Researcher: A glutamate on a beta strand stands out at this site, with several binder residues gathered around it. The target is an HPr family phosphocarrier protein from Butyricicoccus, possibly just one domain of it, and the binder is a nanobody.

Target: KKEVPIQMITIEHTVSESVFVHAQVAAELTQKIKPLSSTVRLVKDNASVDANSILSIIGMSIKGGDHISFILSGDSEKQDAKTLSAYLSEKL

Starting nanobody: DVQLVESGGGLVNPGGSLRLSCAASGRTISTDSVGWFRQAPGKEREFVVAITGFGRTIDAVSLEGRFTISRDNAKNTVYLQINSLRPEDTAVYYCASVPGNITASPPDEDFYDYWGQGTLVTVSS

Co-folded model of the target and the binder:
Amino acid sequence: KKEVPIQMITIEHTVSESVFVHAQVAAELTQKIKPLSSTVRLVKDNASVDANSILSIIGMSIKGGDHISFILSGDSEKQDAKTLSAYLSEKL
Amino acid sequence: DVQLVESGGGLVNPGGSLRLSCAASGRTISTDSVGWFRQAPGKEREFVVAITGFGRTIDAVSLEGRFTISRDNAKNTVYLQINSLRPEDTAVYYCASVPGNITASPPDEDFYDYWGQGTLVTVSS
Repeated sequence: KKEVPIQMITIEHTVSESVFVHAQVAAELTQKIKPLSSTVRLVKDNASVDANSILSIIGMSIKGGDHISFILSGDSEKQDAKTLSAYLSEKL
Repeated sequence: DVQLVESGGGLVNPGGSLRLSCAASGRTISTDSVGWFRQAPGKEREFVVAITGFGRTIDAVSLEGRFTISRDNAKNTVYLQINSLRPEDTAVYYCASVPGNITASPPDEDFYDYWGQGTLVTVSS
């Protein structure tokens, strides 16, 4: 019998070369993440921050070509991951 | 309708190699995360290896790197190269896909949306 431990889903994303994640981009990203029921963390270069924090996202200094990850956990993590992944492909 | 069709299974000698194919129709899987699972007789289906939409691979640690996944987007196909085959590798091998560059931790077969019917690999003892 399989117990279901805390499940996590990871989205990997390479930032488009034309993108710089400044305040407006970070705010738009948090607006996409806030409605999700999952806990979302943003990871770059082994540093991890709360993806709902505009200031923390800005502090990651994300620019074009960077490899970043989002880690989601929660009851709707699969759906939330699909939603966020589509947004990233379109906007970042 | 979306279909994944595995092929390339068969009987091989210990130490041999096989390349399995997973051909998709009904949708393009070039940006899907694709995984291979296997089920040996009498055992639960287990994760083998996956490739994300951006080409990163995730291996089951217990398989010692003998399994290599690759993707040919022009053919809408994913491959599993199995090297140094052992009798315990005898199993039905399944490919599975889910849209997006996403992976589950721990690996979870319920995560995948589309599944093939499987191809049998038998390693003689």

Modeller: That glutamate is target E12, numbering each chain sequentially rather than by an antibody scheme. The binder's CDR2 sits beside it, while CDR3 pairs with the strand at M8, T10 and E12 and reaches the helix carrying K78, A81 and K82. All structures and outcomes here are computed predictions, untested by experiment.

Researcher: Binder N101, in CDR3, pairs backbones with target E12, makes another hydrogen bond to its backbone and rests against it. Does N101G sacrifice binding strength?

Modeller: No, predicted strength improves, and this becomes the baseline. G101 keeps only the backbone pairing, but the backbones of binder G53 and F54 now bond to E12, and F54 reaches target H67. Removing the side chain probably lets CDR2 close in.

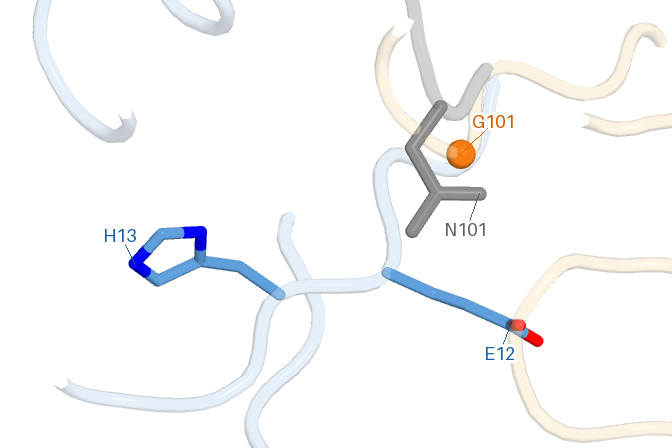
N101G beside target E12 and H13, with the old side chain gray, the new one orange and target residues blue. Throughout, dashed lines are the polar contacts of just the one model drawn; the text follows the consensus of the predictions, so the two can differ.

Researcher: Binder F54 bonds to target E12 and lies against E12, H13 and H67. G100 grazes I11, E12 and S85, G101 pairs with E12, and P106 contacts Q7. Is it true that F54Y, G100R, G101Q and P106M together would leave binding unaffected?

Modeller: No, predicted binding drops sharply, and no reliable placement emerges. Replacing two glycines with long side chains may crowd the interface, but no single mutation can be blamed.

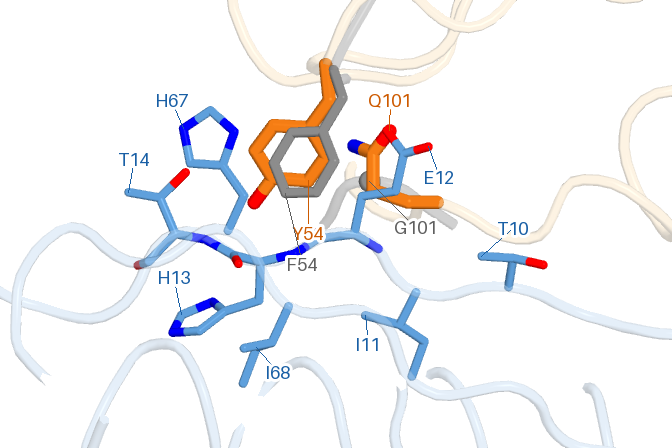
F54Y and G101Q laid onto the earlier pose, near target E12, H13 and H67.

Researcher: Take F54S alone, removing the ring that meets target E12, H13 and H67. Sort it into stronger binder, weaker binder or no change.

Modeller: Weaker binder, as modelled. Serine hydrogen-bonds to E12 but loses the histidine contacts, and the backbone bonds from binder G53 to E12 and P106 to Q7 disappear. A polar contact apparently cannot replace the ring's broad surface.

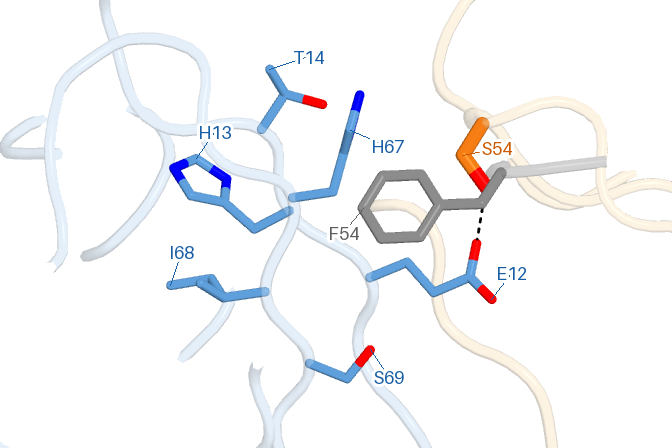
F54S beside target E12, H13 and H67.

Researcher: Binder S105 pairs backbones with target M8. Would S105V be a stronger or a weaker candidate?

Modeller: Much weaker, the prediction suggests, with no dependable binding pose. Valine usually suits strands, so perhaps this spot is too tight for a side chain larger than serine.

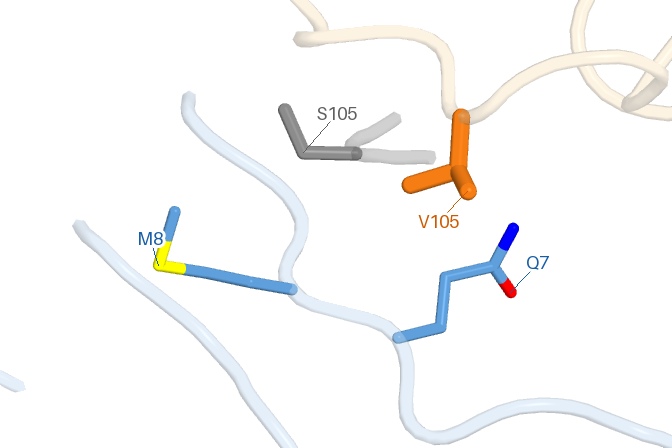
S105V laid onto the earlier pose, near target Q7 and M8.

Researcher: Binder Y112, in CDR3, has no lasting contact with the target. Tell me plainly whether Y112I helps or harms.

Modeller: Neither, really: predicted binding is about the same, so the baseline stays. Isoleucine also stays clear of the target, which probably explains it. Binder T52 comes against E12 and F111 against K82, without evident benefit.

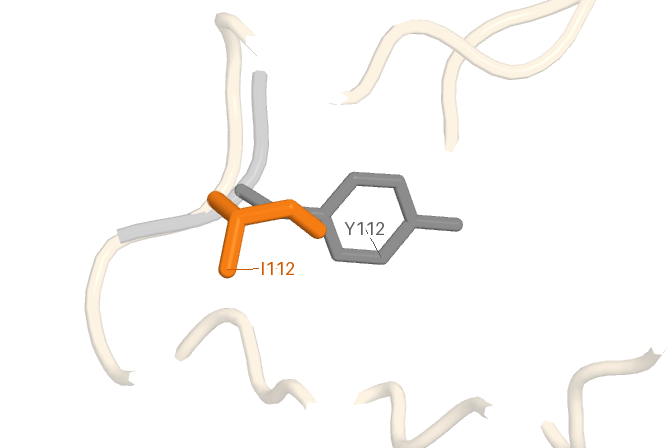
Y112I, with no target residue close enough to draw.

Researcher: Binder P106 rests on target Q7 and bonds to it through its backbone. Does P106Y sacrifice binding strength?

Modeller: Yes, a great deal of predicted strength, and the binder's position becomes uncertain. Proline likely shapes CDR3 where it leaves the target strand, and tyrosine lacks that backbone restraint.

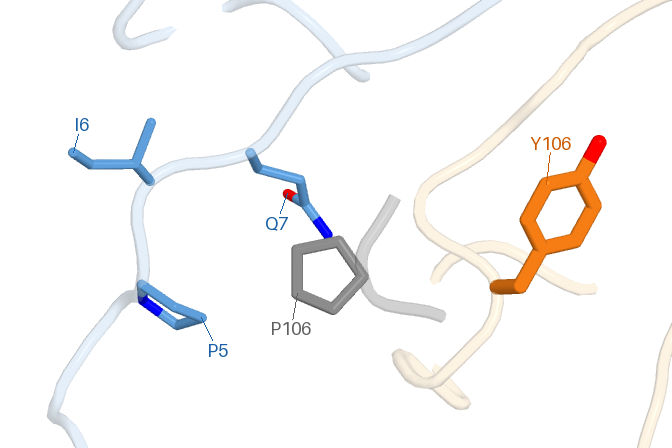
P106Y laid onto the earlier pose, near target P5, I6 and Q7.

Researcher: Binder R56 forms a salt bridge with target E12, G101 and S105 pair with E12 and M8, and D108 bonds to Q7. Would R56K, G101R, S105L and D108T together leave binding unaffected?

Modeller: No, binding is expected to drop. K56 loses contact, R101 gives up the pairing and T108 only brushes Q7, though L105 still pairs with M8. Binder F111 and D113 gain bonds to K78, but T52, G53 and F54 lose theirs to E12. Arginine may crowd that pocket, though nothing isolates it.

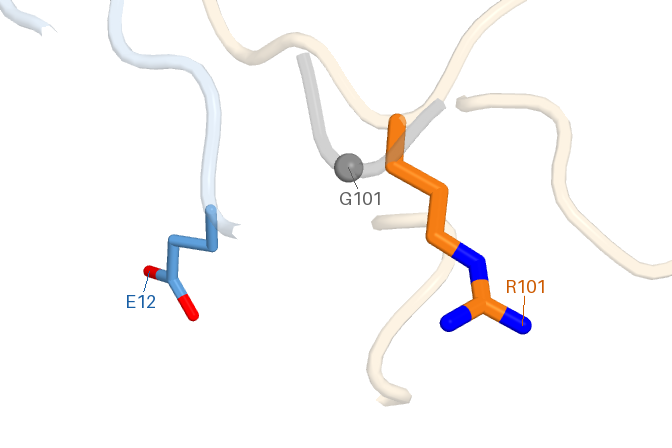
G101R beside target E12.

Researcher: Back to binder F54, lying against target E12, H13 and H67. Which bin does F54G fall in: stronger, weaker or no change?

Modeller: Weaker, by prediction. Glycine hardly reaches E12, and binder G53 loses its bond there too. As with serine, losing the ring seems to loosen the neighbouring backbone's grip.

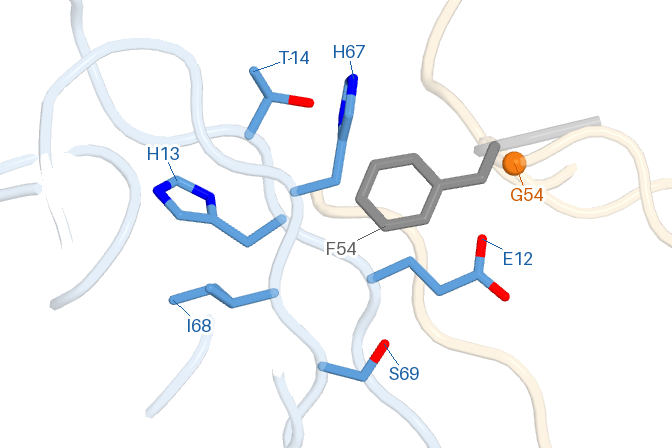
F54G beside target E12, H13 and H67.

Researcher: Binder D32 and S33, in CDR1, make no lasting target contact. In CDR3, V98 grazes target K82 and A104 grazes Q7, M8 and I9. Would D32N, S33A, V98S and A104P make a stronger or a weaker candidate?

Modeller: Stronger, it seems from the prediction, and all four enter the baseline. The contacts hardly explain it: P104 only brushes M8 and I9, and the other three stay clear. Binder T52 settles against E12, while R56 loses its salt bridge. Proline might stiffen CDR3 usefully, but the credit belongs to the group.

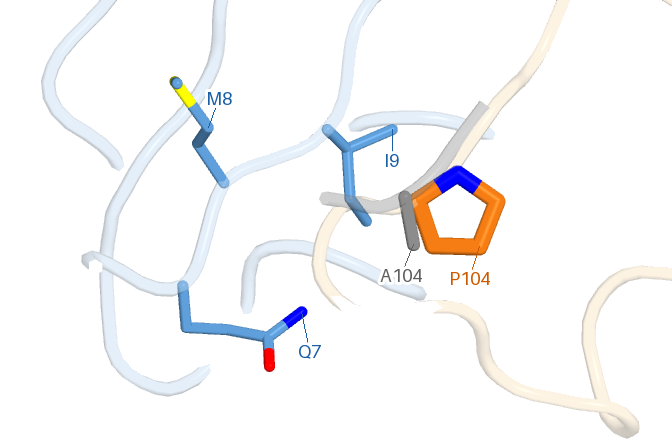
A104P beside target Q7, M8 and I9.

Researcher: In this baseline, binder F54 still meets target E12, H13 and H67. Plainly, does F54S help or harm now?

Modeller: It harms predicted binding severely, leaving no trustworthy pose. The mutations carried forward apparently do not make the ring dispensable.

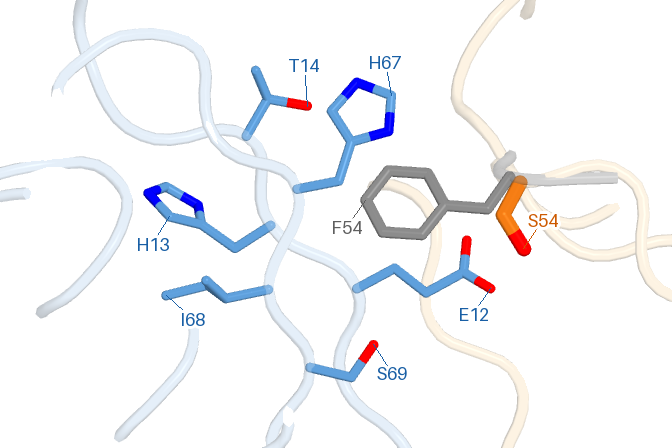
F54S laid onto the earlier pose, near target E12, H13 and H67.

Researcher: Binder S105 also keeps its backbone pairing with target M8. Does S105V sacrifice strength on this baseline?

Modeller: Yes, heavily, in the prediction. V105 loses the pairing and only skims M8. Binder D108 gains a salt bridge to K78 and F111 meets K82, yet these don't compensate. Valine's branch close to the backbone may disturb the strand pairing.

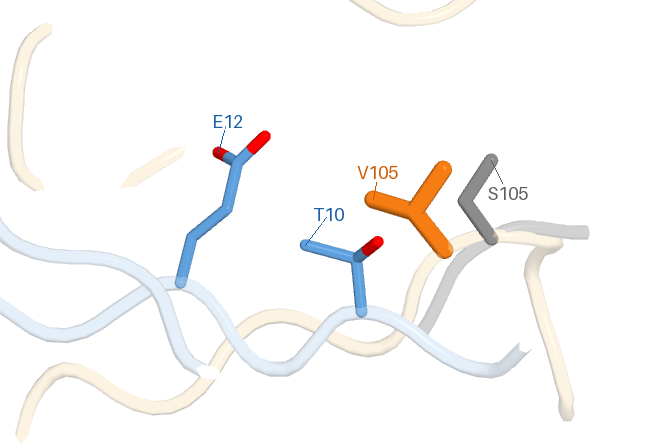
S105V with the old binder laid onto the new pose, near target T10 and E12.

Researcher: Methionine is unbranched. Is it true that S105M, at that same pairing with target M8, would leave binding unaffected?

Modeller: No, modelled binding falls steeply, although M105 keeps the pairing. Branching therefore cannot be the whole story, and the contacts don't explain this loss. A preference for something small and polar would fit valine, methionine and the variant containing leucine.

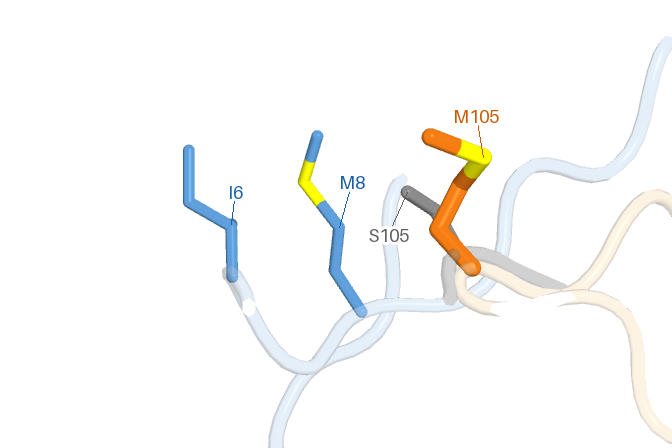
S105M beside target I6 and M8.

Researcher: F54L keeps a hydrophobic side chain where the binder's ring meets target E12, H13 and H67. Stronger binder, weaker binder or no change?

Modeller: A far weaker binder, as computed, with no settled placement. Hydrophobicity alone seems insufficient. Phenylalanine's flat aromatic face probably suits the histidines in a way leucine cannot.

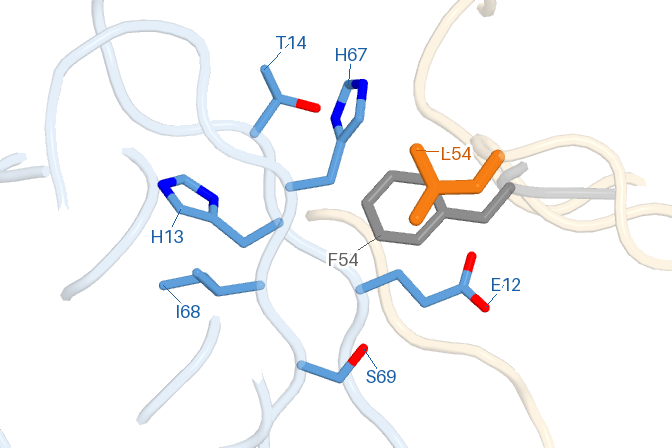
F54L beside target E12, H13 and H67.

Researcher: Binder N32 is clear of the target, G101 and T103 pair with target E12 and T10, and P106 rests on Q7. Would N32D, G101N, T103F and P106T give a stronger or a weaker candidate?

Modeller: Much weaker, the prediction indicates. D32 stays clear, N101 regains its original E12 contacts, F103 keeps the pairing and T106 only grazes P5. Binder S105 adds bonds to the I6 and M8 backbones, and D108 bridges to K78, so extra bonds are no guarantee. Earlier rounds cast suspicion on losing G101 and P106, but this one cannot separate the causes.

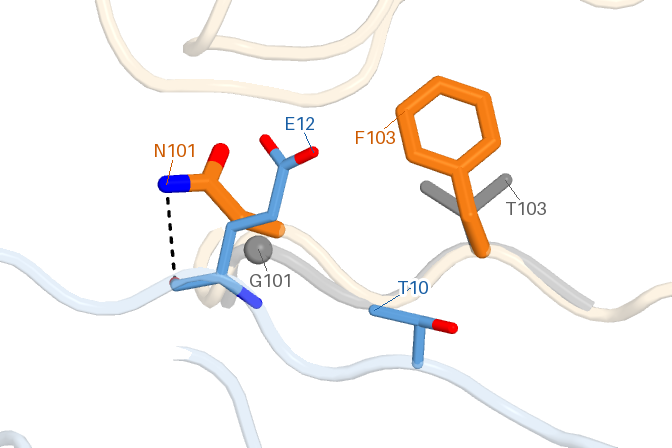
G101N and T103F beside target T10 and E12.

Researcher: Binder T52, in CDR2, hydrogen-bonds to target E12 and sits against it. Tell me whether T52F helps or harms.

Modeller: It harms predicted binding badly, and no convincing pose remains. Phenylalanine has no hydroxyl to offer the carboxylate, and its bulk probably overfills the space around it.

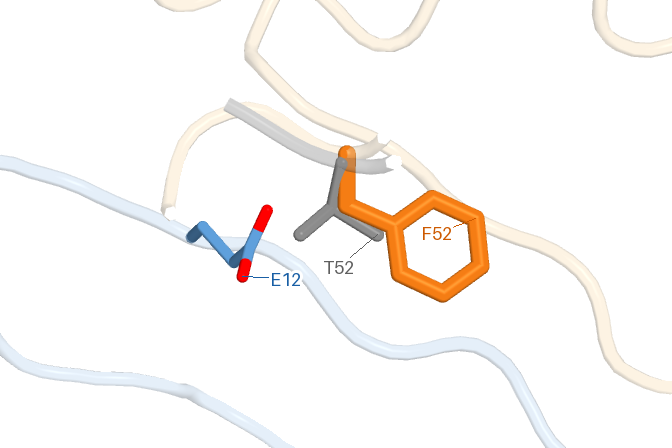
T52F beside target E12.

Researcher: Binder I102 nestles against A81, K82 and S85 on the target helix. Does I102Y sacrifice binding strength?

Modeller: Yes, the predicted loss is large, and the binder cannot be placed with confidence. The groove between strand and helix likely fits a compact aliphatic side chain, whereas tyrosine is longer and has a polar tip.

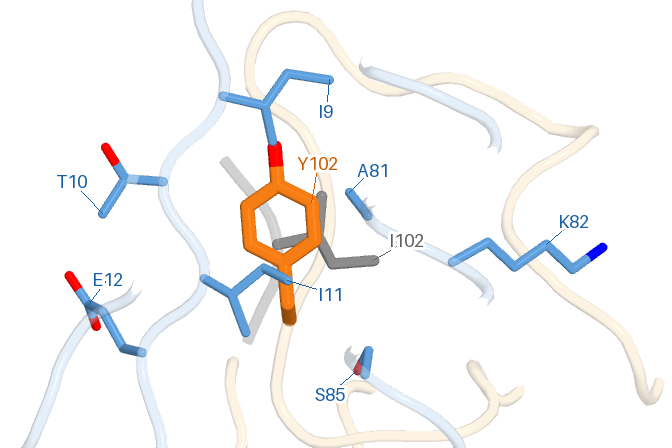
I102Y near target I11, A81, K82 and S85.

Researcher: Binder G100 bonds to target S85 through its backbone. Would G100N leave binding unaffected?

Modeller: No, expected binding drops greatly. N100 keeps that bond, but neighbouring I102 loses its contact with K82. Glycine may allow a close approach or a backbone shape that seats I102 properly.

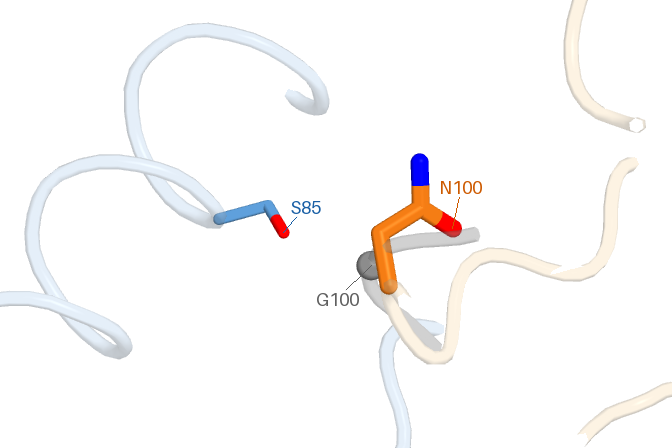
G100N beside target S85.

Researcher: Binder T103 pairs backbones with target T10. Sort T103F, on its own, into stronger, weaker or no change.

Modeller: Stronger binder, by prediction, and it becomes the baseline. F103 keeps the pairing and lays its ring against T10 and E12, probably covering strand surface that threonine leaves open. The earlier loss with this mutation therefore seems due to its companions or to the combination.

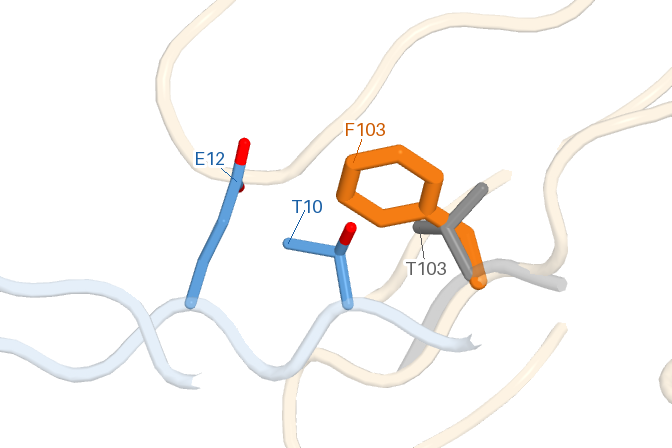
T103F beside target T10 and E12.

Researcher: Which design is best overall?

Modeller: This one, carrying D32N, S33A, V98S, N101G, T103F and A104P. It is predicted to bind far better than the start, with a confidently modelled interface.

Final nanobody: DVQLVESGGGLVNPGGSLRLSCAASGRTISTNAVGWFRQAPGKEREFVVAITGFGRTIDAVSLEGRFTISRDNAKNTVYLQINSLRPEDTAVYYCASSPGGIFPSPPDEDFYDYWGQGTLVTVSS

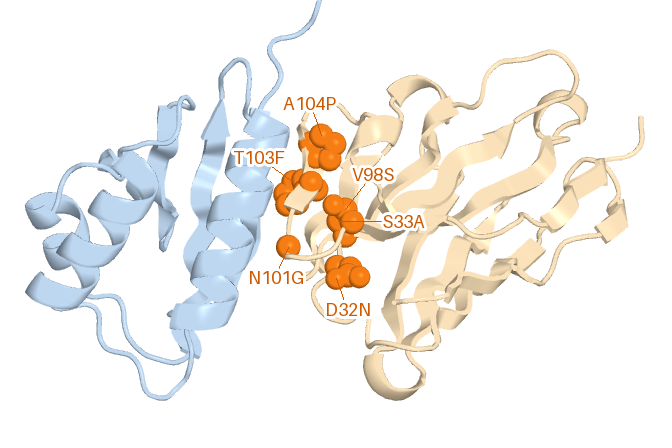
The final complex, with the target pale blue, the binder pale orange and side chains that differ from the start as orange spheres.

Researcher: What does this target want from a binder?

Modeller: The predictions favor a CDR3 that extends the target's sheet, with binder positions 101, 103 and 105 pairing with E12, T10 and M8. Along it, they favor glycine at 100 and 101, a compact aliphatic I102 against the helix, an aromatic F103 over the strand, a small S105 and proline at 106. In CDR2, they favor T52 and the G53 and F54 backbones bonding to target E12, with the F54 ring against H13 and H67. Binder D108, D110, F111 and D113 complete the interface at Q7, I9, K78 and K82, though none is tested alone.

The predictions argue against added bulk at binder positions 52, 100, 101, 102 and 105, against replacing P106, and against losing the ring at 54. Close fit appears to matter more here than extra hydrogen bonds or salt bridges.